Sequence edits in a nanobody designed against a bacterial histidine phosphatase family protein

The target, a bacterial histidine phosphatase family protein, has this sequence: MKMNFIPSFLTYMLLNFSTVLFAANSVETPNLENSINDTQLISGLRHGGYILYFRHGKTNHNTFDSDRINLKNCATQRLLSEEGRKEMSWIGDVIRQLDIKIGAVISSPYCRSIDTATLAFGSTEIHPDLKHTIIADEATMNLQAKALQKMLSKIPTTEGANDVLSAHTANLQEAVGIWPKPEGVAIVFKPEGNSFKYIATIRPTDWQRLLKVAGQ

The starting nanobody, numbered sequentially rather than by an antibody scheme, is: QVQLQESGGGLVQPGGSLRLSCAASGLTSSILATGWFRQAPGKEREFVAMISSDGDDTDYADSVKGRFTISRDNGKNTVYLQMDSLKPEDTAVYYCAARVRIRTTGIYIELKYSWGQGTQVTVSS

Co-folded model of the target and the binder:
Amino acid sequence: MKMNFIPSFLTYMLLNFSTVLFAANSVETPNLENSINDTQLISGLRHGGYILYFRHGKTNHNTFDSDRINLKNCATQRLLSEEGRKEMSWIGDVIRQLDIKIGAVISSPYCRSIDTATLAFGSTEIHPDLKHTIIADEATMNLQAKALQKMLSKIPTTEGANDVLSAHTANLQEAVGIWPKPEGVAIVFKPEGNSFKYIATIRPTDWQRLLKVAGQ
Amino acid sequence: QVQLQESGGGLVQPGGSLRLSCAASGLTSSILATGWFRQAPGKEREFVAMISSDGDDTDYADSVKGRFTISRDNGKNTVYLQMDSLKPEDTAVYYCAARVRIRTTGIYIELKYSWGQGTQVTVSS
Repeated sequence: MKMNFIPSFLTYMLLNFSTVLFAANSVETPNLENSINDTQLISGLRHGGYILYFRHGKTNHNTFDSDRINLKNCATQRLLSEEGRKEMSWIGDVIRQLDIKIGAVISSPYCRSIDTATLAFGSTEIHPDLKHTIIADEATMNLQAKALQKMLSKIPTTEGANDVLSAHTANLQEAVGIWPKPEGVAIVFKPEGNSFKYIATIRPTDWQRLLKVAGQ
Repeated sequence: QVQLQESGGGLVQPGGSLRLSCAASGLTSSILATGWFRQAPGKEREFVAMISSDGDDTDYADSVKGRFTISRDNGKNTVYLQMDSLKPEDTAVYYCAARVRIRTTGIYIELKYSWGQGTQVTVSS
């Protein structure tokens, strides 16, 4: 029996490739490191060309969605808390103070995501493929994941602006492998047309730090 | 690559309680959400409850809200369905299901359900 040895370098690359993929898929949630520092992040966002994926703001977790067909009725949905509403309005104010231009704003049809987008940015368009996916069937969850990957790949068309997506936890985890935490977090992506890169995680409390860095 | 094993089914009287368990093994880091579906004789399989792997999202079928509670044990890869105030119409085979992110060749990403073998719940006087 002839044993065809894979070169030691290739063997290590296969083992390391598995480790890297596992680390990227399993570690990305709470320990994801920004690819750039705060000064670079602020400068980049001011230049534009990024996508900010917001997980909807803080909600009242003692309530549940009860009608997944008529999403225009907010009374049947888990909604932003008063704290969540104030926090998203404040984040919008900070983004404006930082002179970060926003172009397209697109949200899930769920009221908590619409409210997140409108409280921070004034208005939003609705895309049905951003709706909550945790109970979707196999075909629907794959369609929505592919649609989100395509949205994250699209370069913003308004010069100097960033685009916003407002949606849920499962959408991003299923499409990208990132757990967006906590509620109200922004995950920053750089679209490249037919691909995208993760850039940064901006937690709600991080905006205060970014204001301080920008004032220097 | 994900295996799901249910336990805790059985025979119970109306108004009684059962607790189902679903233990996951294999490539559990790929699990995004775990939950329960059920299938009564002659009926389509239907959603019961789901919980995300980070524990932040739960969802229930309208027919079980207020009676059933889904939960997970951090670190044990186990999801529980506490079933209270059981009714004859809850009689079904209960399947554990996991929503799993997998990769194929290249950068292609594929999502699927992995299923347990099912456990019988019978509510009868």

All target–binder complexes described here are models, and every binding outcome is a prediction derived from them rather than a measurement.

The first variant carries Y113D in the binder's CDR3, and predicted binding is greatly reduced relative to the starting design. The original Tyr113 lies against target Asp137, Glu138 and Met141, and hydrogen bonds to the backbone of Ala136 and, through its own main chain, to Glu138. The variant cannot be placed on the target with confidence, so its contacts are unknown. Aspartate lacks the ring and reach of tyrosine and would bring negative charge to an acidic patch, which plausibly accounts for the loss. The starting design remains the incumbent, the best design so far.

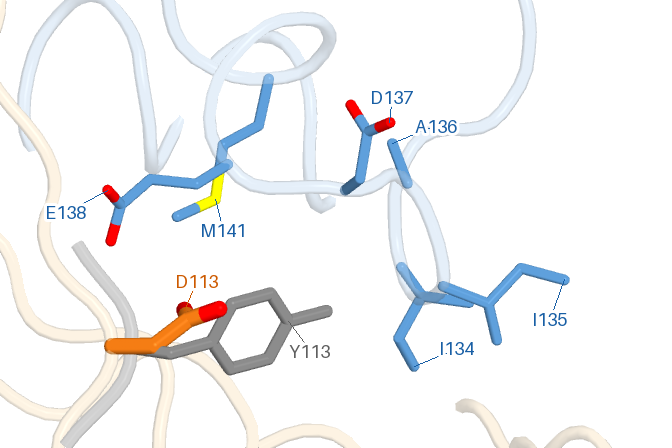
Y113D near target Asp137, Glu138 and Met141, with the variant overlaid on the earlier pose, the old side chain in gray, the new one in orange and target residues in blue. Dashes in these pictures mark polar contacts in a single prediction; the text follows the consensus of the predictions, so the two can differ.

Combining D54N in CDR2 with I109A and Y113R in CDR3 is predicted to be strongly deleterious. In the incumbent, Asp54 rests against target Trp179, while Ile109 only grazes Asn142, Gln149, Glu174 and Ala175. Again no reliable binding mode emerges. Arginine at position 113 might seem a match for the nearby target carboxylates, yet this variant also fares badly. Loss of the tyrosine is a plausible common cause, although the other edits may contribute. None is kept.

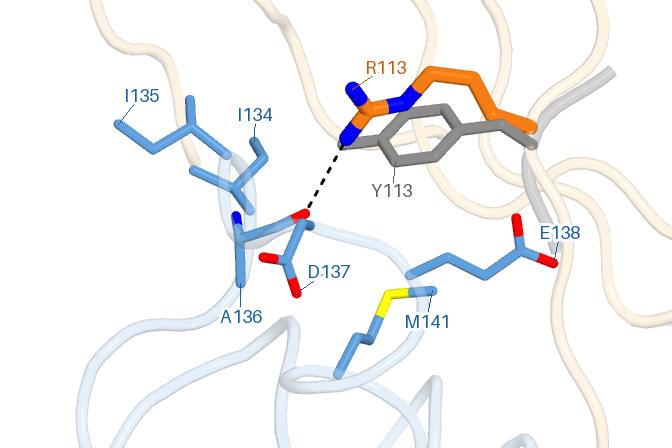
Y113R beside the target stretch from Ile134 to Glu138 and Met141.

With S52Q in CDR2, predicted binding is essentially unchanged. Ser52 touches target Trp179, whereas the longer glutamine reaches Ile134 and Thr169 instead. Binder Asp59 and Asp62 gain contacts with target Ile134 and Ser66, respectively, but binder Ala33 leaves Ile134 and Asp57 loses its hydrogen bond to target His132. The gains and losses appear to cancel, and the incumbent retains serine.

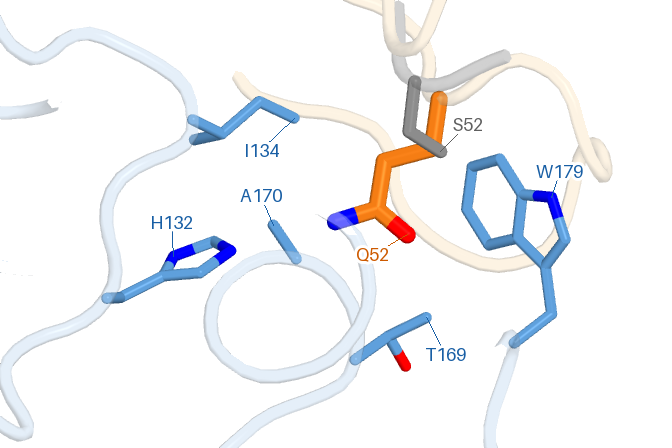
S52Q with target His132, Ile134, Thr169, Ala170 and Trp179.

The CDR3 edit Y108S is predicted to be neutral. Neither tyrosine nor serine makes a persistent target contact here, and the only gain is a contact between neighboring Ile109 and target Ala175. Unlike Tyr113, this aromatic side chain seems to contribute little in the current pose. The edit is not carried forward.

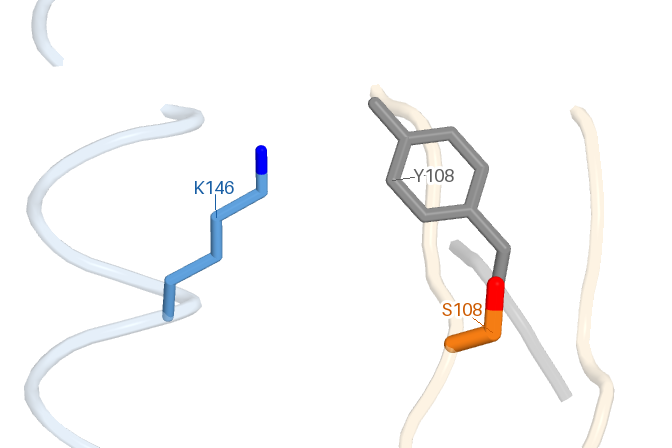
Y108S and target Lys146.

L111M, also in CDR3, is predicted to weaken binding sharply. Leu111 fits against target Met141, Asn142 and Glu174, with a main-chain hydrogen bond to Asn142. Methionine preserves that bond and the contacts with Met141 and Glu174, but no longer packs against Asn142. Farther away, binder Asp57 and Lys65 lose hydrogen bonds to target His132 and the Asp65 backbone, while binder Asp56 and Lys65 gain packing with target Arg55 and Ser66. Branched leucine may fit this helical surface better than flexible methionine, but these modest changes do not fully explain so large an effect. Leucine stays.

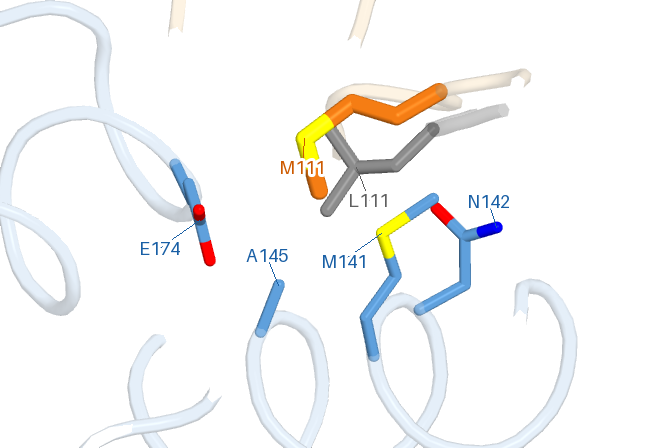
L111M among target Met141, Asn142, Ala145 and Glu174.

For the combination of D54N, R101L and Y113R, predicted binding is severely reduced. Arg101 in the incumbent's CDR3 makes only glancing contact with the target segment from Gln173 to Gly177, and the variant yields no dependable pose for comparison. The result again fits a need for Tyr113, but it cannot separate that effect from the changes at positions 54 and 101. The incumbent stands.

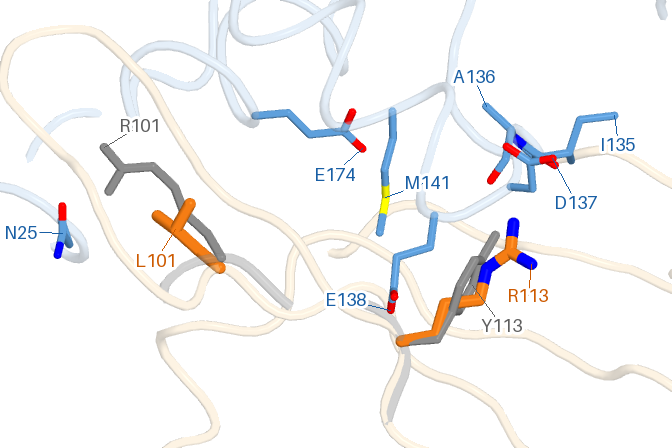
Y113R and R101L overlaid on the earlier pose, near target Asn25, Asp137, Glu138, Met141 and Glu174.

D59E in CDR2 is predicted to strengthen binding. Asp59 forms a salt bridge with target Arg68 and touches Ile135. Glutamate keeps both interactions, adds a hydrogen bond to His132, and lies against His132 and Ile134. The extra methylene apparently lets the side chain cover more of this loop without giving up its charge partner, enough to outweigh a closer approach to the like-charged target Asp65. This variant becomes the incumbent.

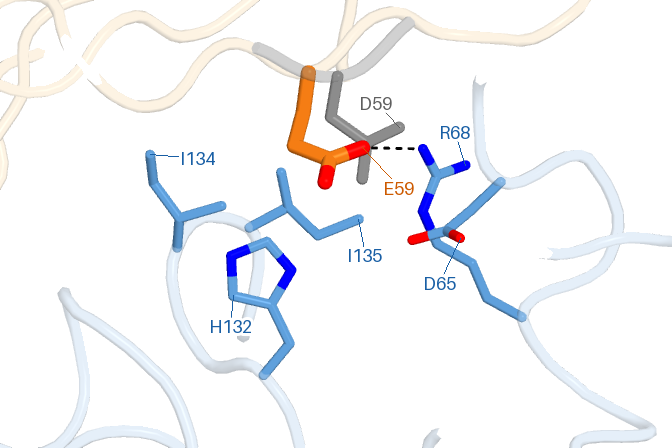
D59E with target Asp65, Arg68, His132, Ile134 and Ile135.

The CDR3 pair R101K and Y108I is predicted to be deleterious. Arg101 brushes target Gln173, Glu174, Val176 and Gly177, while lysine grazes only Gly177. Isoleucine at position 108 loses the tyrosine's faint contact with Gln149. The binder also shifts, bringing its Tyr60 and Asp62 against target Phe64 and Ser66. Since position 108 tolerated serine earlier, the loss of arginine's broad guanidinium group is the likelier cause, though this variant does not isolate it. Both edits are dropped.

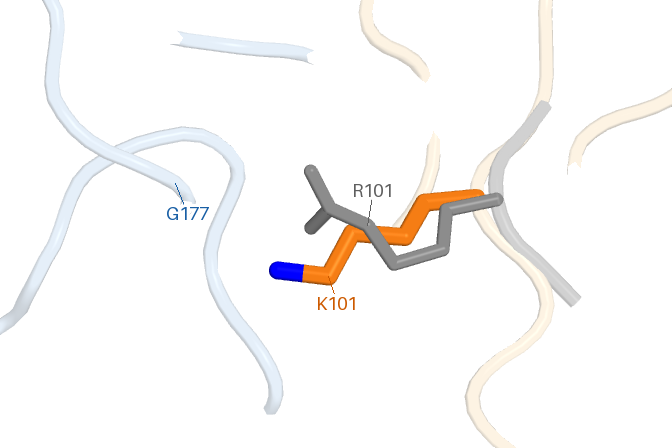
R101K near target Gly177, with the earlier binder overlaid on the new pose.

Predicted binding is about the same after I107L in CDR3. Both residues hydrogen bond to target Gln149 through the main chain, an interaction that needs no particular side chain. Leucine additionally touches Ser195 and Phe196, but this brings no clear advantage, and the incumbent keeps Ile107.

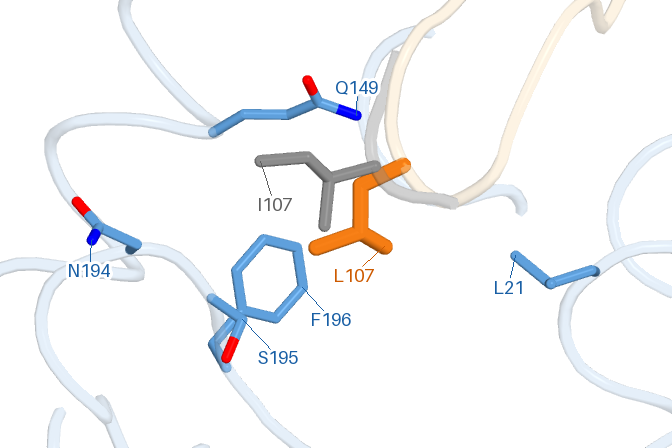
I107L with target Leu21, Gln149, Asn194, Ser195 and Phe196.

With R99K in CDR3, predicted binding is improved. Arg99 hydrogen bonds to the backbone of target Thr133, Ile134 and Ala136, lies against Ile134 and Met141, and forms a salt bridge with Glu174. Lysine retains the salt bridge, the Met141 contact and the bonds to Thr133 and Ile134, while giving up the Ala136 bond and the packing with Ile134. The contacts alone do not explain the gain; a compact ammonium group may simply fit better among these backbone carbonyls. The variant, now carrying D59E and R99K, becomes the incumbent.

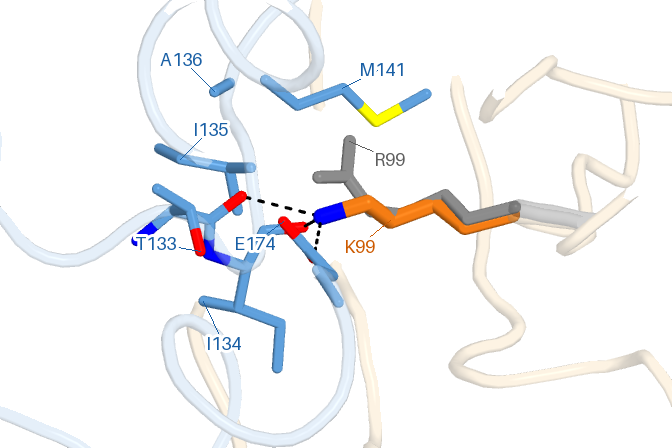
R99K with target Thr133, Ile134, Ile135, Ala136, Met141 and Glu174.

L32F in CDR1 is predicted to be neutral. Leu32 sits against target Gln173 and Glu174, and phenylalanine keeps these contacts while extending to Trp179. The site evidently has room for a ring, but the added aromatic contact is not enough on its own to displace the incumbent.

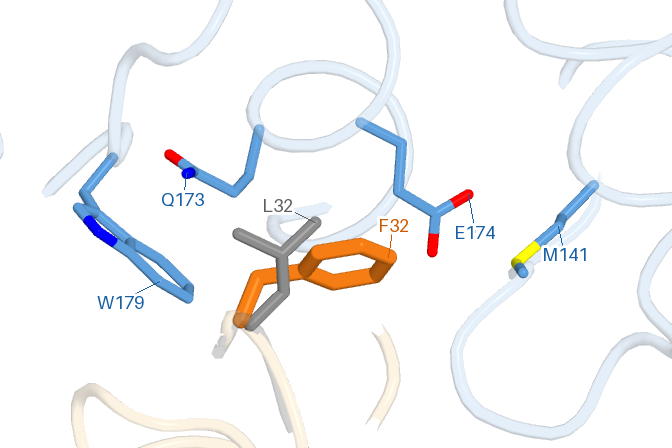
L32F with target Met141, Gln173, Glu174 and Trp179.

Together, L32F, I51G and I107L are predicted to be beneficial. Phe32 again reaches target Trp179. In CDR2, glycine removes the marginal contact of Ile51 with target Ile134, and at position 107 a slight contact with target Asn25 gives way to equally slight ones with Gln149 and Asn194. The binder settles into a shifted pose. L32F and I107L were each neutral alone, so one possibility is that glycine's flexibility permits an adjustment from which they benefit. I51G is never tested separately, however, and the gain belongs to the combination. All three edits enter the incumbent.

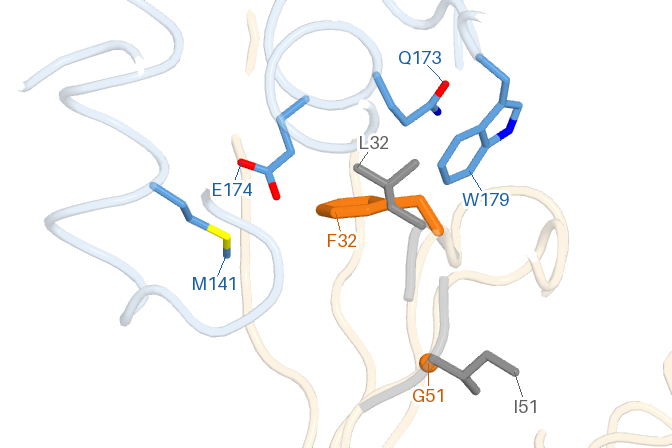
L32F and I51G, shown with target Met141, Gln173, Glu174 and Trp179.

A variant bearing D54N, R101A and T104I is predicted to weaken binding greatly. In the current incumbent, Asp54 forms a salt bridge with target Lys181, and Arg101 hydrogen bonds to the backbone of Gln173 and Glu174. Asparagine still touches Trp179 but cannot form the salt bridge, and alanine makes no lasting contact. Ile104 reaches target Phe22 and Ala23, where threonine had no steady partner. As the pose moves, binder Ile109 gains target Val176, but Phe32 leaves Trp179, Leu111 stops packing against Asn142, and Tyr60 loses its main-chain bond to Arg68. The new hydrophobic contacts seem a poor exchange for the polar ones, although individual effects are unresolved. The variant is discarded.

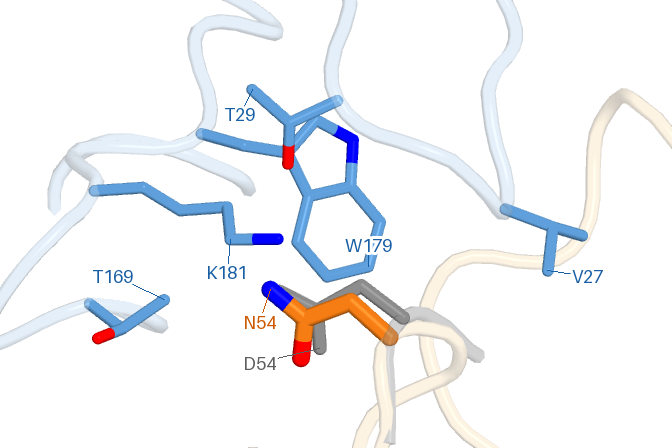
D54N with target Val27, Thr29, Thr169, Trp179 and Lys181.

G106T and I109V in CDR3 are jointly predicted to strengthen binding. Gly106 has no stable contact, whereas threonine meets target Phe196. Ile109 only skims the target, while the smaller valine seats against helix residues Ala145, Lys146 and Gln149. In the shifted pose, binder Thr104 touches target Val176, and the main chains of Thr105 and Tyr108 hydrogen bond to Gln149, although Leu111 loses its packing with Asn142. The pair appears to draw this part of CDR3 closer to the target, and both edits pass into the incumbent.

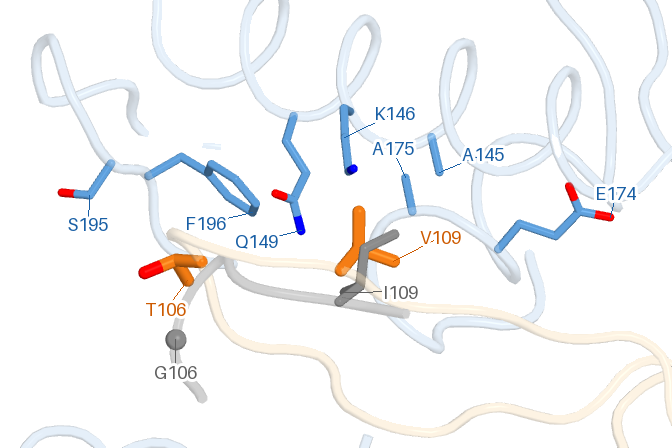
I109V and G106T near target Ala145, Lys146, Gln149 and Phe196, with the earlier binder overlaid on the new pose.

When S53Y, R101S and T106N are introduced together, predicted binding is reduced. In CDR2, Tyr53 contacts target Val27 in place of serine's slight contact with Trp179. Ser101 loses the arginine's bonds to the Gln173 and Glu174 backbone, though binder Arg103 now bonds to those residues and to Ala175. Asn106 trades packing against Phe196 for a hydrogen bond to its backbone. The Thr104 contact with Val176 and the bonds from Thr105 and Tyr108 to Gln149 disappear, suggesting that the close fit of CDR3 is undone. No single edit can be blamed, and none is kept.

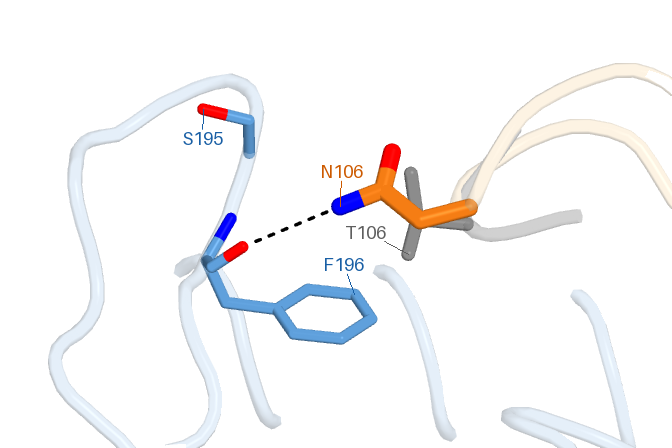
T106N with target Ser195 and Phe196.

The best design overall carries L32F, I51G, D59E, R99K, G106T, I107L and I109V. Its modeled interface is confident, and its predicted binding is greatly improved over the start. Its sequence is: QVQLQESGGGLVQPGGSLRLSCAASGLTSSIFATGWFRQAPGKEREFVAMGSSDGDDTEYADSVKGRFTISRDNGKNTVYLQMDSLKPEDTAVYYCAAKVRIRTTTLYVELKYSWGQGTQVTVSS

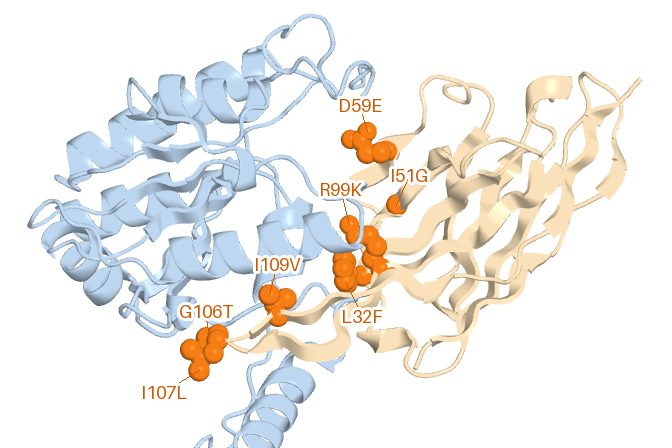
The final complex, with the target in pale blue, the binder in pale orange and side chains that differ from the start as orange spheres.

For this target, the predictions favor a binder that grips the loop from His132 to Asp137 and the helix that follows. In CDR3, they favor tyrosine at position 113 against target Asp137, Glu138 and Met141, leucine at 111 against Met141 and Glu174, and lysine at 99 to engage Glu174 and the loop backbone. In CDR2, glutamate at 59 spans target Arg68, His132 and Ile134, while binder Met50 and framework Phe47 cover target Ile134 and Ile135. Aspartates at binder positions 54 and 56 complement target Lys181 and Arg55.

Compact branched residues, Thr106 and Val109, are favored as a pair against target Phe196 and the helix around Gln149, and Phe32 is favored in combination with Gly51 and Leu107. Positions 52 and 108 each tolerate the single edit tested there. The predictions argue against a charged residue at 113 and methionine at 111. They also discourage replacing Arg101 or neutralizing Asp54: every such variant has reduced predicted binding, although always in the company of other edits.